The target is the ribonuclease VapC from Verrucomicrobiota, possibly a single domain of it: MIGCLLDTGPLVTLLDRAEPEHASVSNFLSHFQGYRLLTTGAVITEAFHFLSDVREGPERLVSFLAESATEVYDAFGPAALSTAARLMAKYADRPMDFADATLVWLAEQTGTDRVLTLDRRGFRAYRFGRSRRFHLVLDA

The starting binder is a nanobody, numbered sequentially along its chain: QVQLVESGGGLVQPRGSLRLSCAASGFTISKDDMSWYRQAPGKEREMVSTISDDGRYTNYSDSVKGRFTISRDNAKNTVYLHMNSLKPEDTAVYYCNALLLLVRPWGQGTQVTVSS

Modelled complex:
């Protein structure tokens, strides 16, 4: 199956009907068959934070991750943290937040170049491996 | 095993009516937003209508607004789509799904054919 990195924005947007892009993210995922969703603990931590005041938000997040079989990678080990710090320094002008840095780290670990994100300015600029570009799946 | 089974489709004359049913098993719909989608030949699957978990919020695509009504019966673990004033352009396979199940394999759907 083809891998796709899952960022915080689309995850929160899917699970919070009040989000402006809720319909477009839902429509994209309705066509999203045969893909592997991959993410990091940092992204999940952010998602819990933003969904804490959404009715049943935390419970819906857990259910989505289970039903989608999303692979969650621990990005808190020394090597991952060191890589994240280096990336955040490299992209300080954006800036790059920690969750984004862990997704770029995950791209390097897995070779996955597809990303489901609403941070178009960031991910269009980020590179991984030997200067590989991300494919932002919401751009079509 | 999670399963959503669509039924109630058929051949109908223009301006006719149909009621589609979506029966869930292995999954309780009471905690999830439920939606109907349709896919016409050669076209991408499109959202038709959505109903929130508690039934307080419904939404309809512009093409069906005023003609279709979504409803849910949580006790029967079932969602319905009441289709009135049917047009040839409504011809499609209709699918239901849940927000939390969107990336899982979908059911077979139910064919609705409106004669021209």
């Amino acid at each position: 199956m083809i891998g796709c990195l899952l960022d915080t924005g689309p995850l929160v947007t899917l699970l919070d009907r009040a989000e402006p892009e809720h319909a477009s993210v839902s429509n994209f995922l309705s066509h999203f068959q045969g893909y592997r969703l991959l993410t990091t603990g940092a992204v999940i931590t952010e998602a819990f934070h933003f969904l804490s005041d959404v009715r049943e938000g935390p419970e819906r997040l857990v259910s989505f991750l289970a039903e989608s079989a999303t692979e969650v990678y621990d990005a808190f080990g020394p090597a991952a943290l060191s890589t994240a710090a280096r990336l955040m320094a490299k992209y300080a002008d954006r800036p790059m937040d920690f969750a984004d840095a862990t997704l770029v780290w995950l791209a390097e670990q897995t070779g996955t170049d597809r990303v489901l994100t609403l941070d178009r300015r960031g991910f269009r600029a980020y590179r991984f491996g030997r200067s590989r570009r991300f494919h932002l799946v919401l751009d079509a | 095993q999670v399963q959503l089974v669509e039924s109630g489709g058929g051949l109908v004359q223009p301006r006719g009516s149909l009621r589609l049913s979506c029966a869930a098993s292995g999954f309780t719909i009471s905690k999830d937003d439920m939606s109907w989608y349709r896919q016409a030949p050669g076209k991408e699957r499109e959202m038709v209508s959505t109903i929130s978990d508690d039934g307080r919020y419904t939404n309809y695509s512009d093409s069906v607004k005023g003609r279709f009504t979504i409803s849910r019966d949580n006790a029967k673990n079932t969602v319905y789509l009441h289709m009135n004033s049917l047009k040839p352009e409504d011809t499609a396979v209709y699918y239901c799904n849940a927000l939390l199940l969107l990336v899982r394999p979908w059911g077979q759907g139910t064919q609705v054919t409106v004669s021209s």

The site has two kinds of surface. The nanobody's CDR1 and CDR2 loops face a charged region containing target R17, R55, E56 and R60. Its CDR3 lies against largely helical surface containing target L14, L29, F64 and E67, while its framework meets target S30 and H31. Every structure and binding outcome here is a computational estimate, and none has been measured.

What happens with D33E in CDR1 and L101F in CDR3? Binder D33 forms salt bridges with target R17 and R60, and L101 packs against target E67. Predicted binding is reduced. The longer glutamate trades those bridges for a hydrogen bond to target H22, a plausible cost, while phenylalanine still rests on E67.

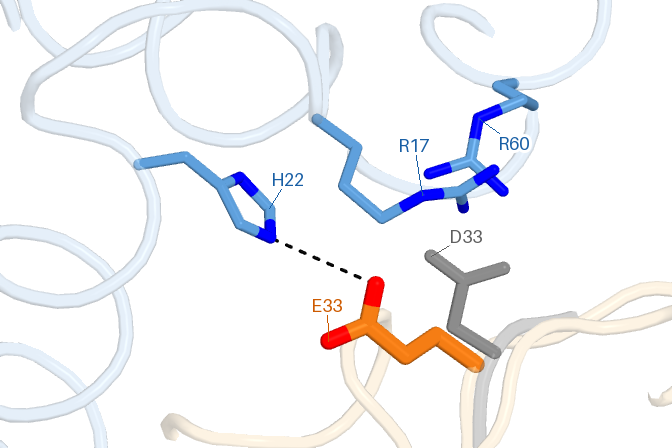
D33E with target R17, H22 and R60, showing the old side chain in gray, the new in orange and target residues in blue. These views use one predicted model apiece and draw its polar contacts as dashes; only those that persist from model to model count as bonds in the text.

Suppose D33E comes with L102I and V103P instead? Besides the bridges from D33, this involves binder L102, which lies on target S26, L29 and S30, and V103, which touches target L29 and S68. Predicted binding falls sharply. No reliable pose emerges, though a branched isoleucine beside a rigid proline could distort CDR3.

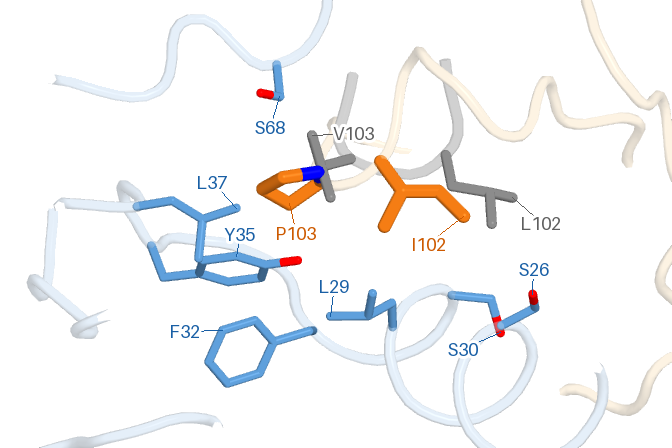
L102I and V103P with target S26, L29, S30 and S68.

How about K31P, D33K and L99E? Binder K31 pairs with target E56, D33 with the target arginines, and L99 packs against target L14 and H22. Predicted binding is greatly reduced, and the model cannot place the binder confidently. Lysine may be repelled by the arginines, and glutamate may suit a leucine's niche poorly.

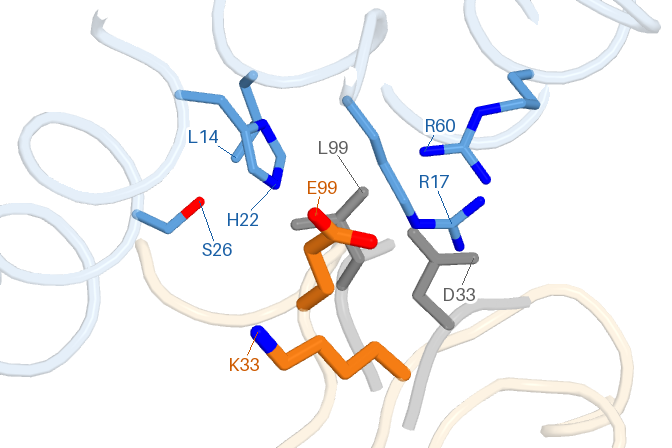
L99E and D33K with target L14, R17, H22 and R60.

What if D33E accompanies Y57D and R104K? Like D33, binder Y57 in CDR2 contacts target R17, while R104 in CDR3 bridges to target E67. Predicted binding improves, and all three substitutions are carried forward. Binder E33 and D57 both form salt bridges with R17, which also gains contacts from binder T50 and S52. E33 hydrogen-bonds to target H22, and K104 preserves the E67 bridge. Surrounding the arginine with acids probably helps, although no substitution is tested alone.

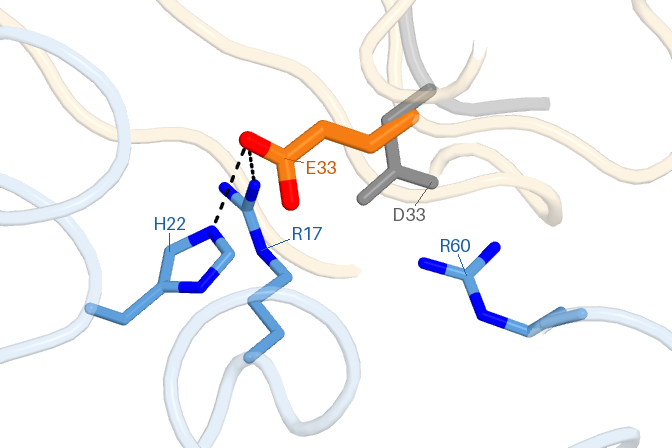
D33E with target R17, H22 and R60.

Where do E33P and I51V take this design? Binder E33 holds target R17 and H22, whereas I51 only grazes R17. The result is a large reduction in predicted binding, with no trustworthy pose. Proline can supply neither the glutamate's charge nor its hydrogen bond, making it the likelier culprit.

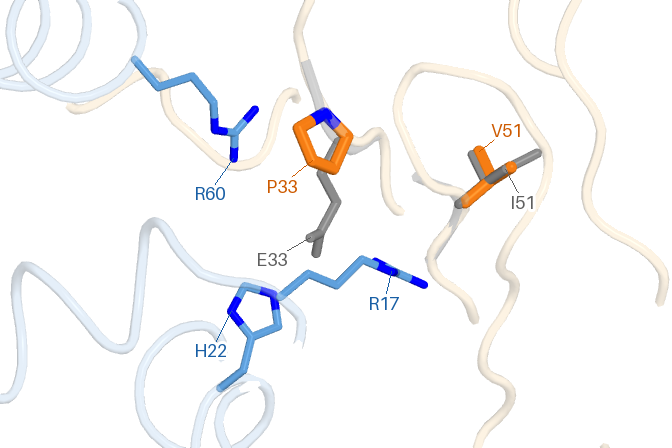
E33P and I51V laid onto the earlier design's pose, with target R17, H22 and R60.

What do L100K and V103L do in CDR3? Binder L100 packs against target R60 and F64, and V103 against target L29 and S68. Predicted binding is improved, so both stay. Lysine shifts toward target S63 and E67, while leucine additionally reaches target F32 and L37. Fuller packing in this hydrophobic patch is a reasonable explanation.

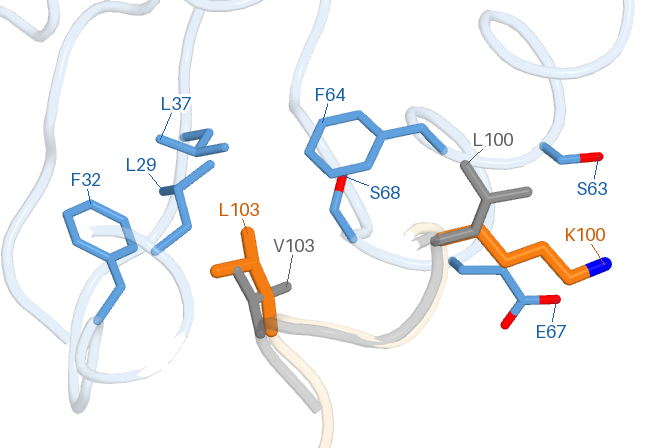
V103L and L100K with target L29, F32, L37, S63 and E67.

How does the design respond to D54N, L99Y and L101Y? Binder D54 brushes target R55, L99 sits on target L14, L15 and H22, and L101 on target E67. Predicted binding drops steeply. Binder N54 and Y101 keep their partners, but Y99 leaves L14 and H22 for target R60 and F64, and binder D57 loses its salt bridge. The ring at 99 may be too bulky for the leucine's place.

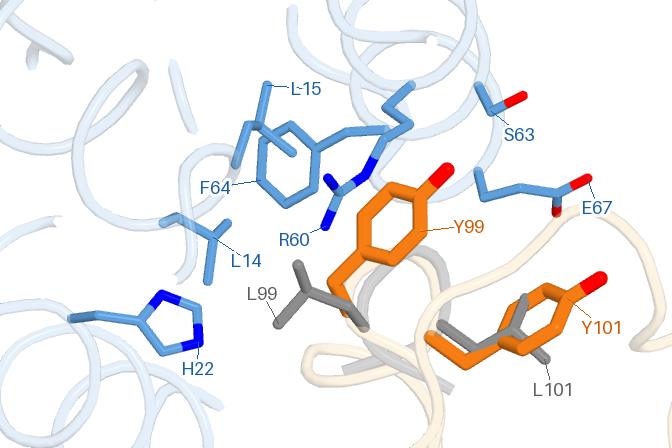
L99Y and L101Y with target L14, H22, R60, F64 and E67.

What follows from S52D with the reversal K100L? Binder S52 rests on target R17, and K100 on target S63 and E67. Predicted binding is essentially unchanged, and neither is kept. Aspartate adds a bridge to target R55, and leucine returns to target R60 and F64. This suggests V103L mattered more than L100K earlier, unless the present substitutions offset each other.

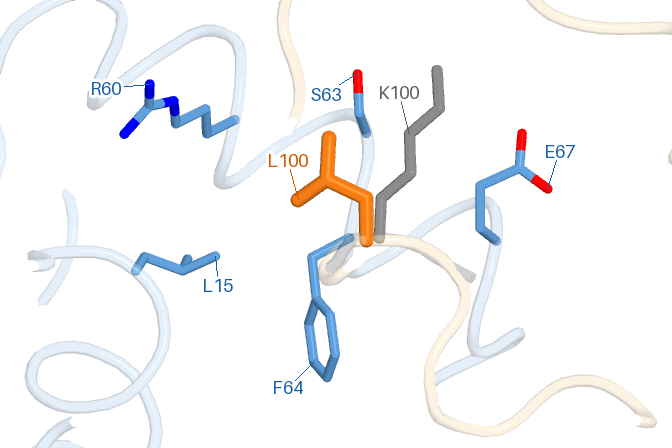
K100L with target R60, S63, F64 and E67.

And T50W with D53N, both in CDR2? Binder T50 hydrogen-bonds to target R17, and D53 bridges to target R55. Here predicted binding is much reduced, and the pose is uncertain. Losing a small hydroxyl-bearing side chain, a negative charge, or both could be responsible.

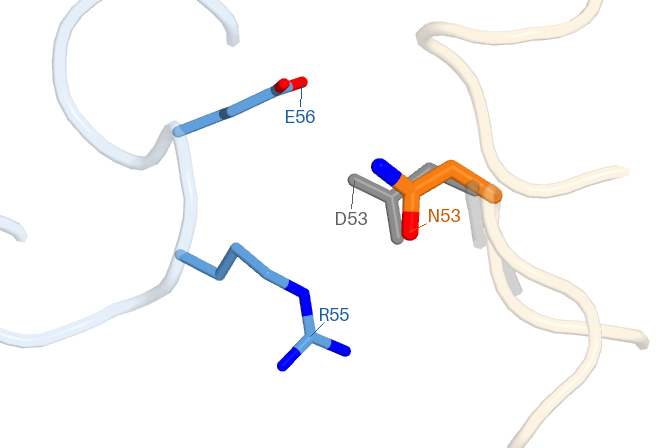
D53N with target R55 and E56.

What about S52W and L103I? Binder S52 touches target R17, and L103 packs against target L29, F32, L37 and S68. Predicted binding declines. Tryptophan lies on target R17 and R60, isoleucine keeps the leucine's partners, and binder L99 slips off target H22. These contacts do not clearly explain the loss.

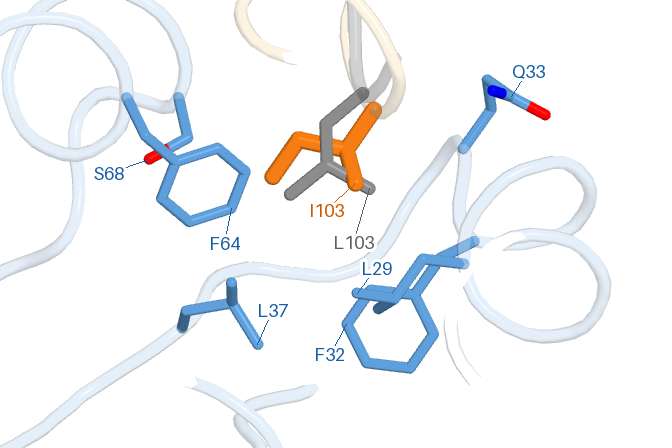
L103I with target L29, F32, L37 and S68.

What comes of S52Y and D57R? Both binder residues meet target R17, S52 by packing and D57 through a salt bridge and a backbone hydrogen bond. Predicted binding is reduced substantially. Tyrosine still touches R17, but the new arginine puts positive charge beside it, and binder E33 and T50 lose their bonds to it. Repulsion probably unsettles the network.

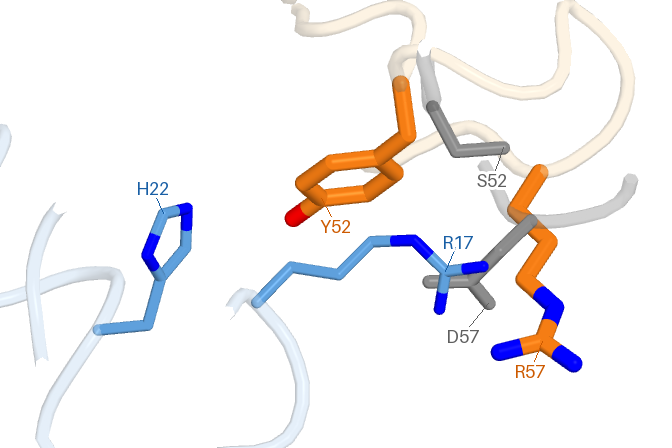
D57R and S52Y with target R17 and H22.

How do K31R, T50L and L103F fare? Binder K31 now pairs with target E59, T50 bonds to target R17, and L103 occupies the hydrophobic patch. A large fall in predicted binding follows. Arginine loses the bridge, leucine turns to target A23, and phenylalanine exchanges target S68 for F64. Neighboring CDR3 contacts also disappear, so lost polar bonds and crowding may both contribute.

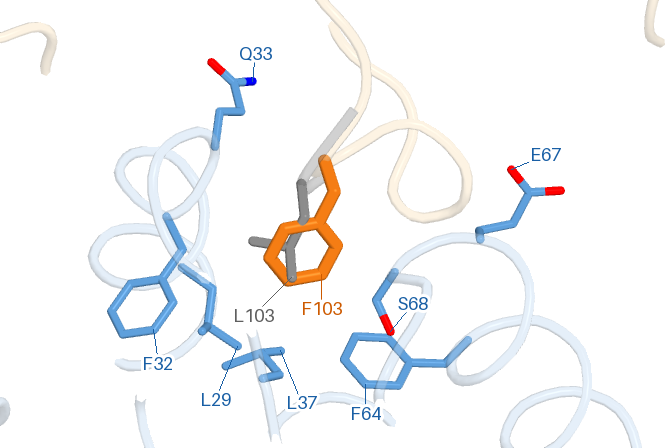
L103F with target L29, F32, L37, F64 and S68.

What if F27S in CDR1 is paired with L101F? Binder F27 has no consistent target contact, and L101 packs against target E67. The pair improves predicted binding and is retained. Serine only skims E67 and phenylalanine packs on it, while binder K31 and D53 gain bonds to target R60 and L99 and L102 shed some packing. The loops may settle differently, but L101F also appeared in a weaker-ranked design and cannot take the credit alone.

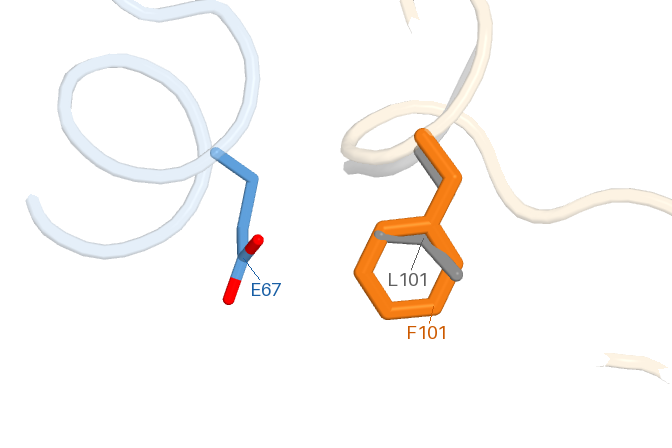
L101F with target E67.

What is the effect of S52P and F101D? Binder S52 lies against target R17, and F101 against target E67. Predicted binding is far below that of the best design so far. Proline keeps the R17 contact, but aspartate brings negative charge next to E67, and binder K31 loses contacts with target E59 and R60. Charge repulsion is a likely contributor.

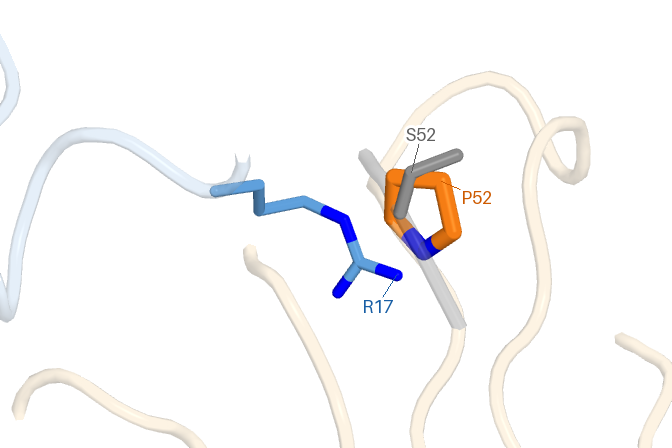
S52P with target R17.

Suppose CDR2 receives T50W, S52D and D57F together? All three original residues engage target R17, by hydrogen bonding, packing and charge pairing respectively. Predicted binding is strongly reduced. Binder D52 bridges to target R17 and R55, but W50 offers only packing, F57 hardly reaches R17, and binder E33 loses its bridge. The new acid apparently cannot replace the original network.

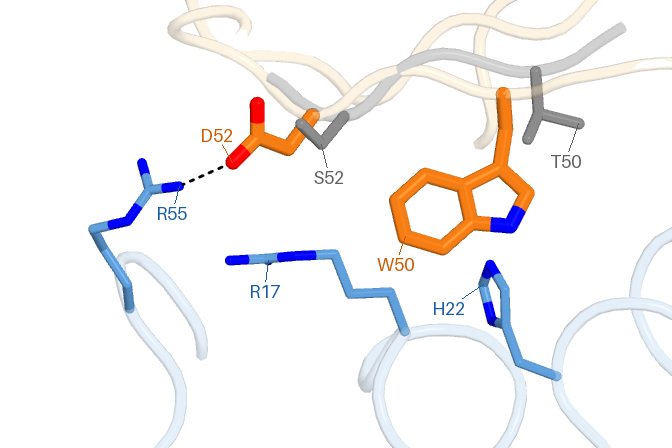
S52D and T50W with target R17, H22 and R55.

What happens with K100S and K104R? Binder K100 hydrogen-bonds to target S63 and packs on S63 and E67, while K104 bridges to target E67. Predicted binding is reduced. Serine keeps the hydrogen bond and arginine keeps the bridge, so the contacts explain little beyond some lost packing on S63.

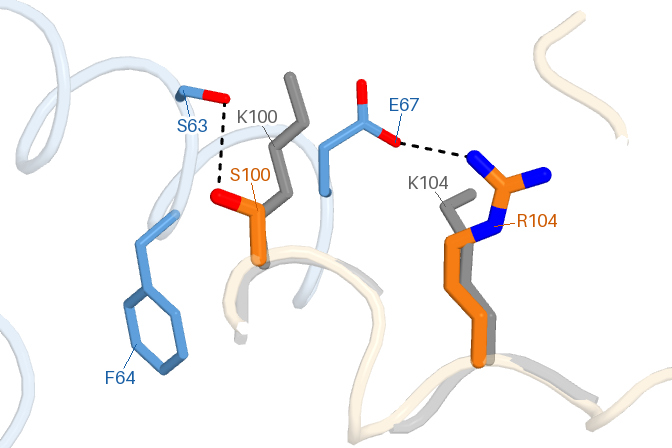
K100S and K104R with target S63, F64 and E67.

The best design overall carries F27S, D33E, Y57D, L100K, L101F, V103L and R104K, with a confidently modelled interface and predicted binding greatly improved over the start: QVQLVESGGGLVQPRGSLRLSCAASGSTISKDEMSWYRQAPGKEREMVSTISDDGRDTNYSDSVKGRFTISRDNAKNTVYLHMNSLKPEDTAVYYCNALKFLLKPWGQGTQVTVSS

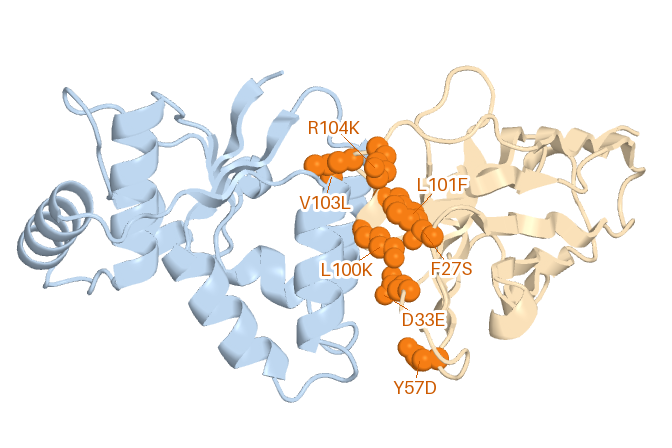
The whole final complex, with the target pale blue, the binder pale orange and side chains that differ from the start as orange spheres.

So what does this target want? The predictions favor a polar cradle for target R17, with acids at binder positions 33 and 57, threonine at 50 and a small residue at 52. Nearby, binder D53 and D54 pair with target R55, and binder K31 with target E56 and E59.

In CDR3, they favor leucines at 99, 102 and 103, the last reaching target L29, F32 and L37. Target E67 is served by phenylalanine at binder 101 and lysine at 104, with lysine at 100 less clearly needed. Binder framework residues Y37, R45 and W106 hold the edge around target S30.

They disfavor like charges beside target R17 or E67, bulky side chains at binder 50, 52 or 99, and prolines in the contacting loops. Because substitutions always came in groups, each of these preferences remains an inference.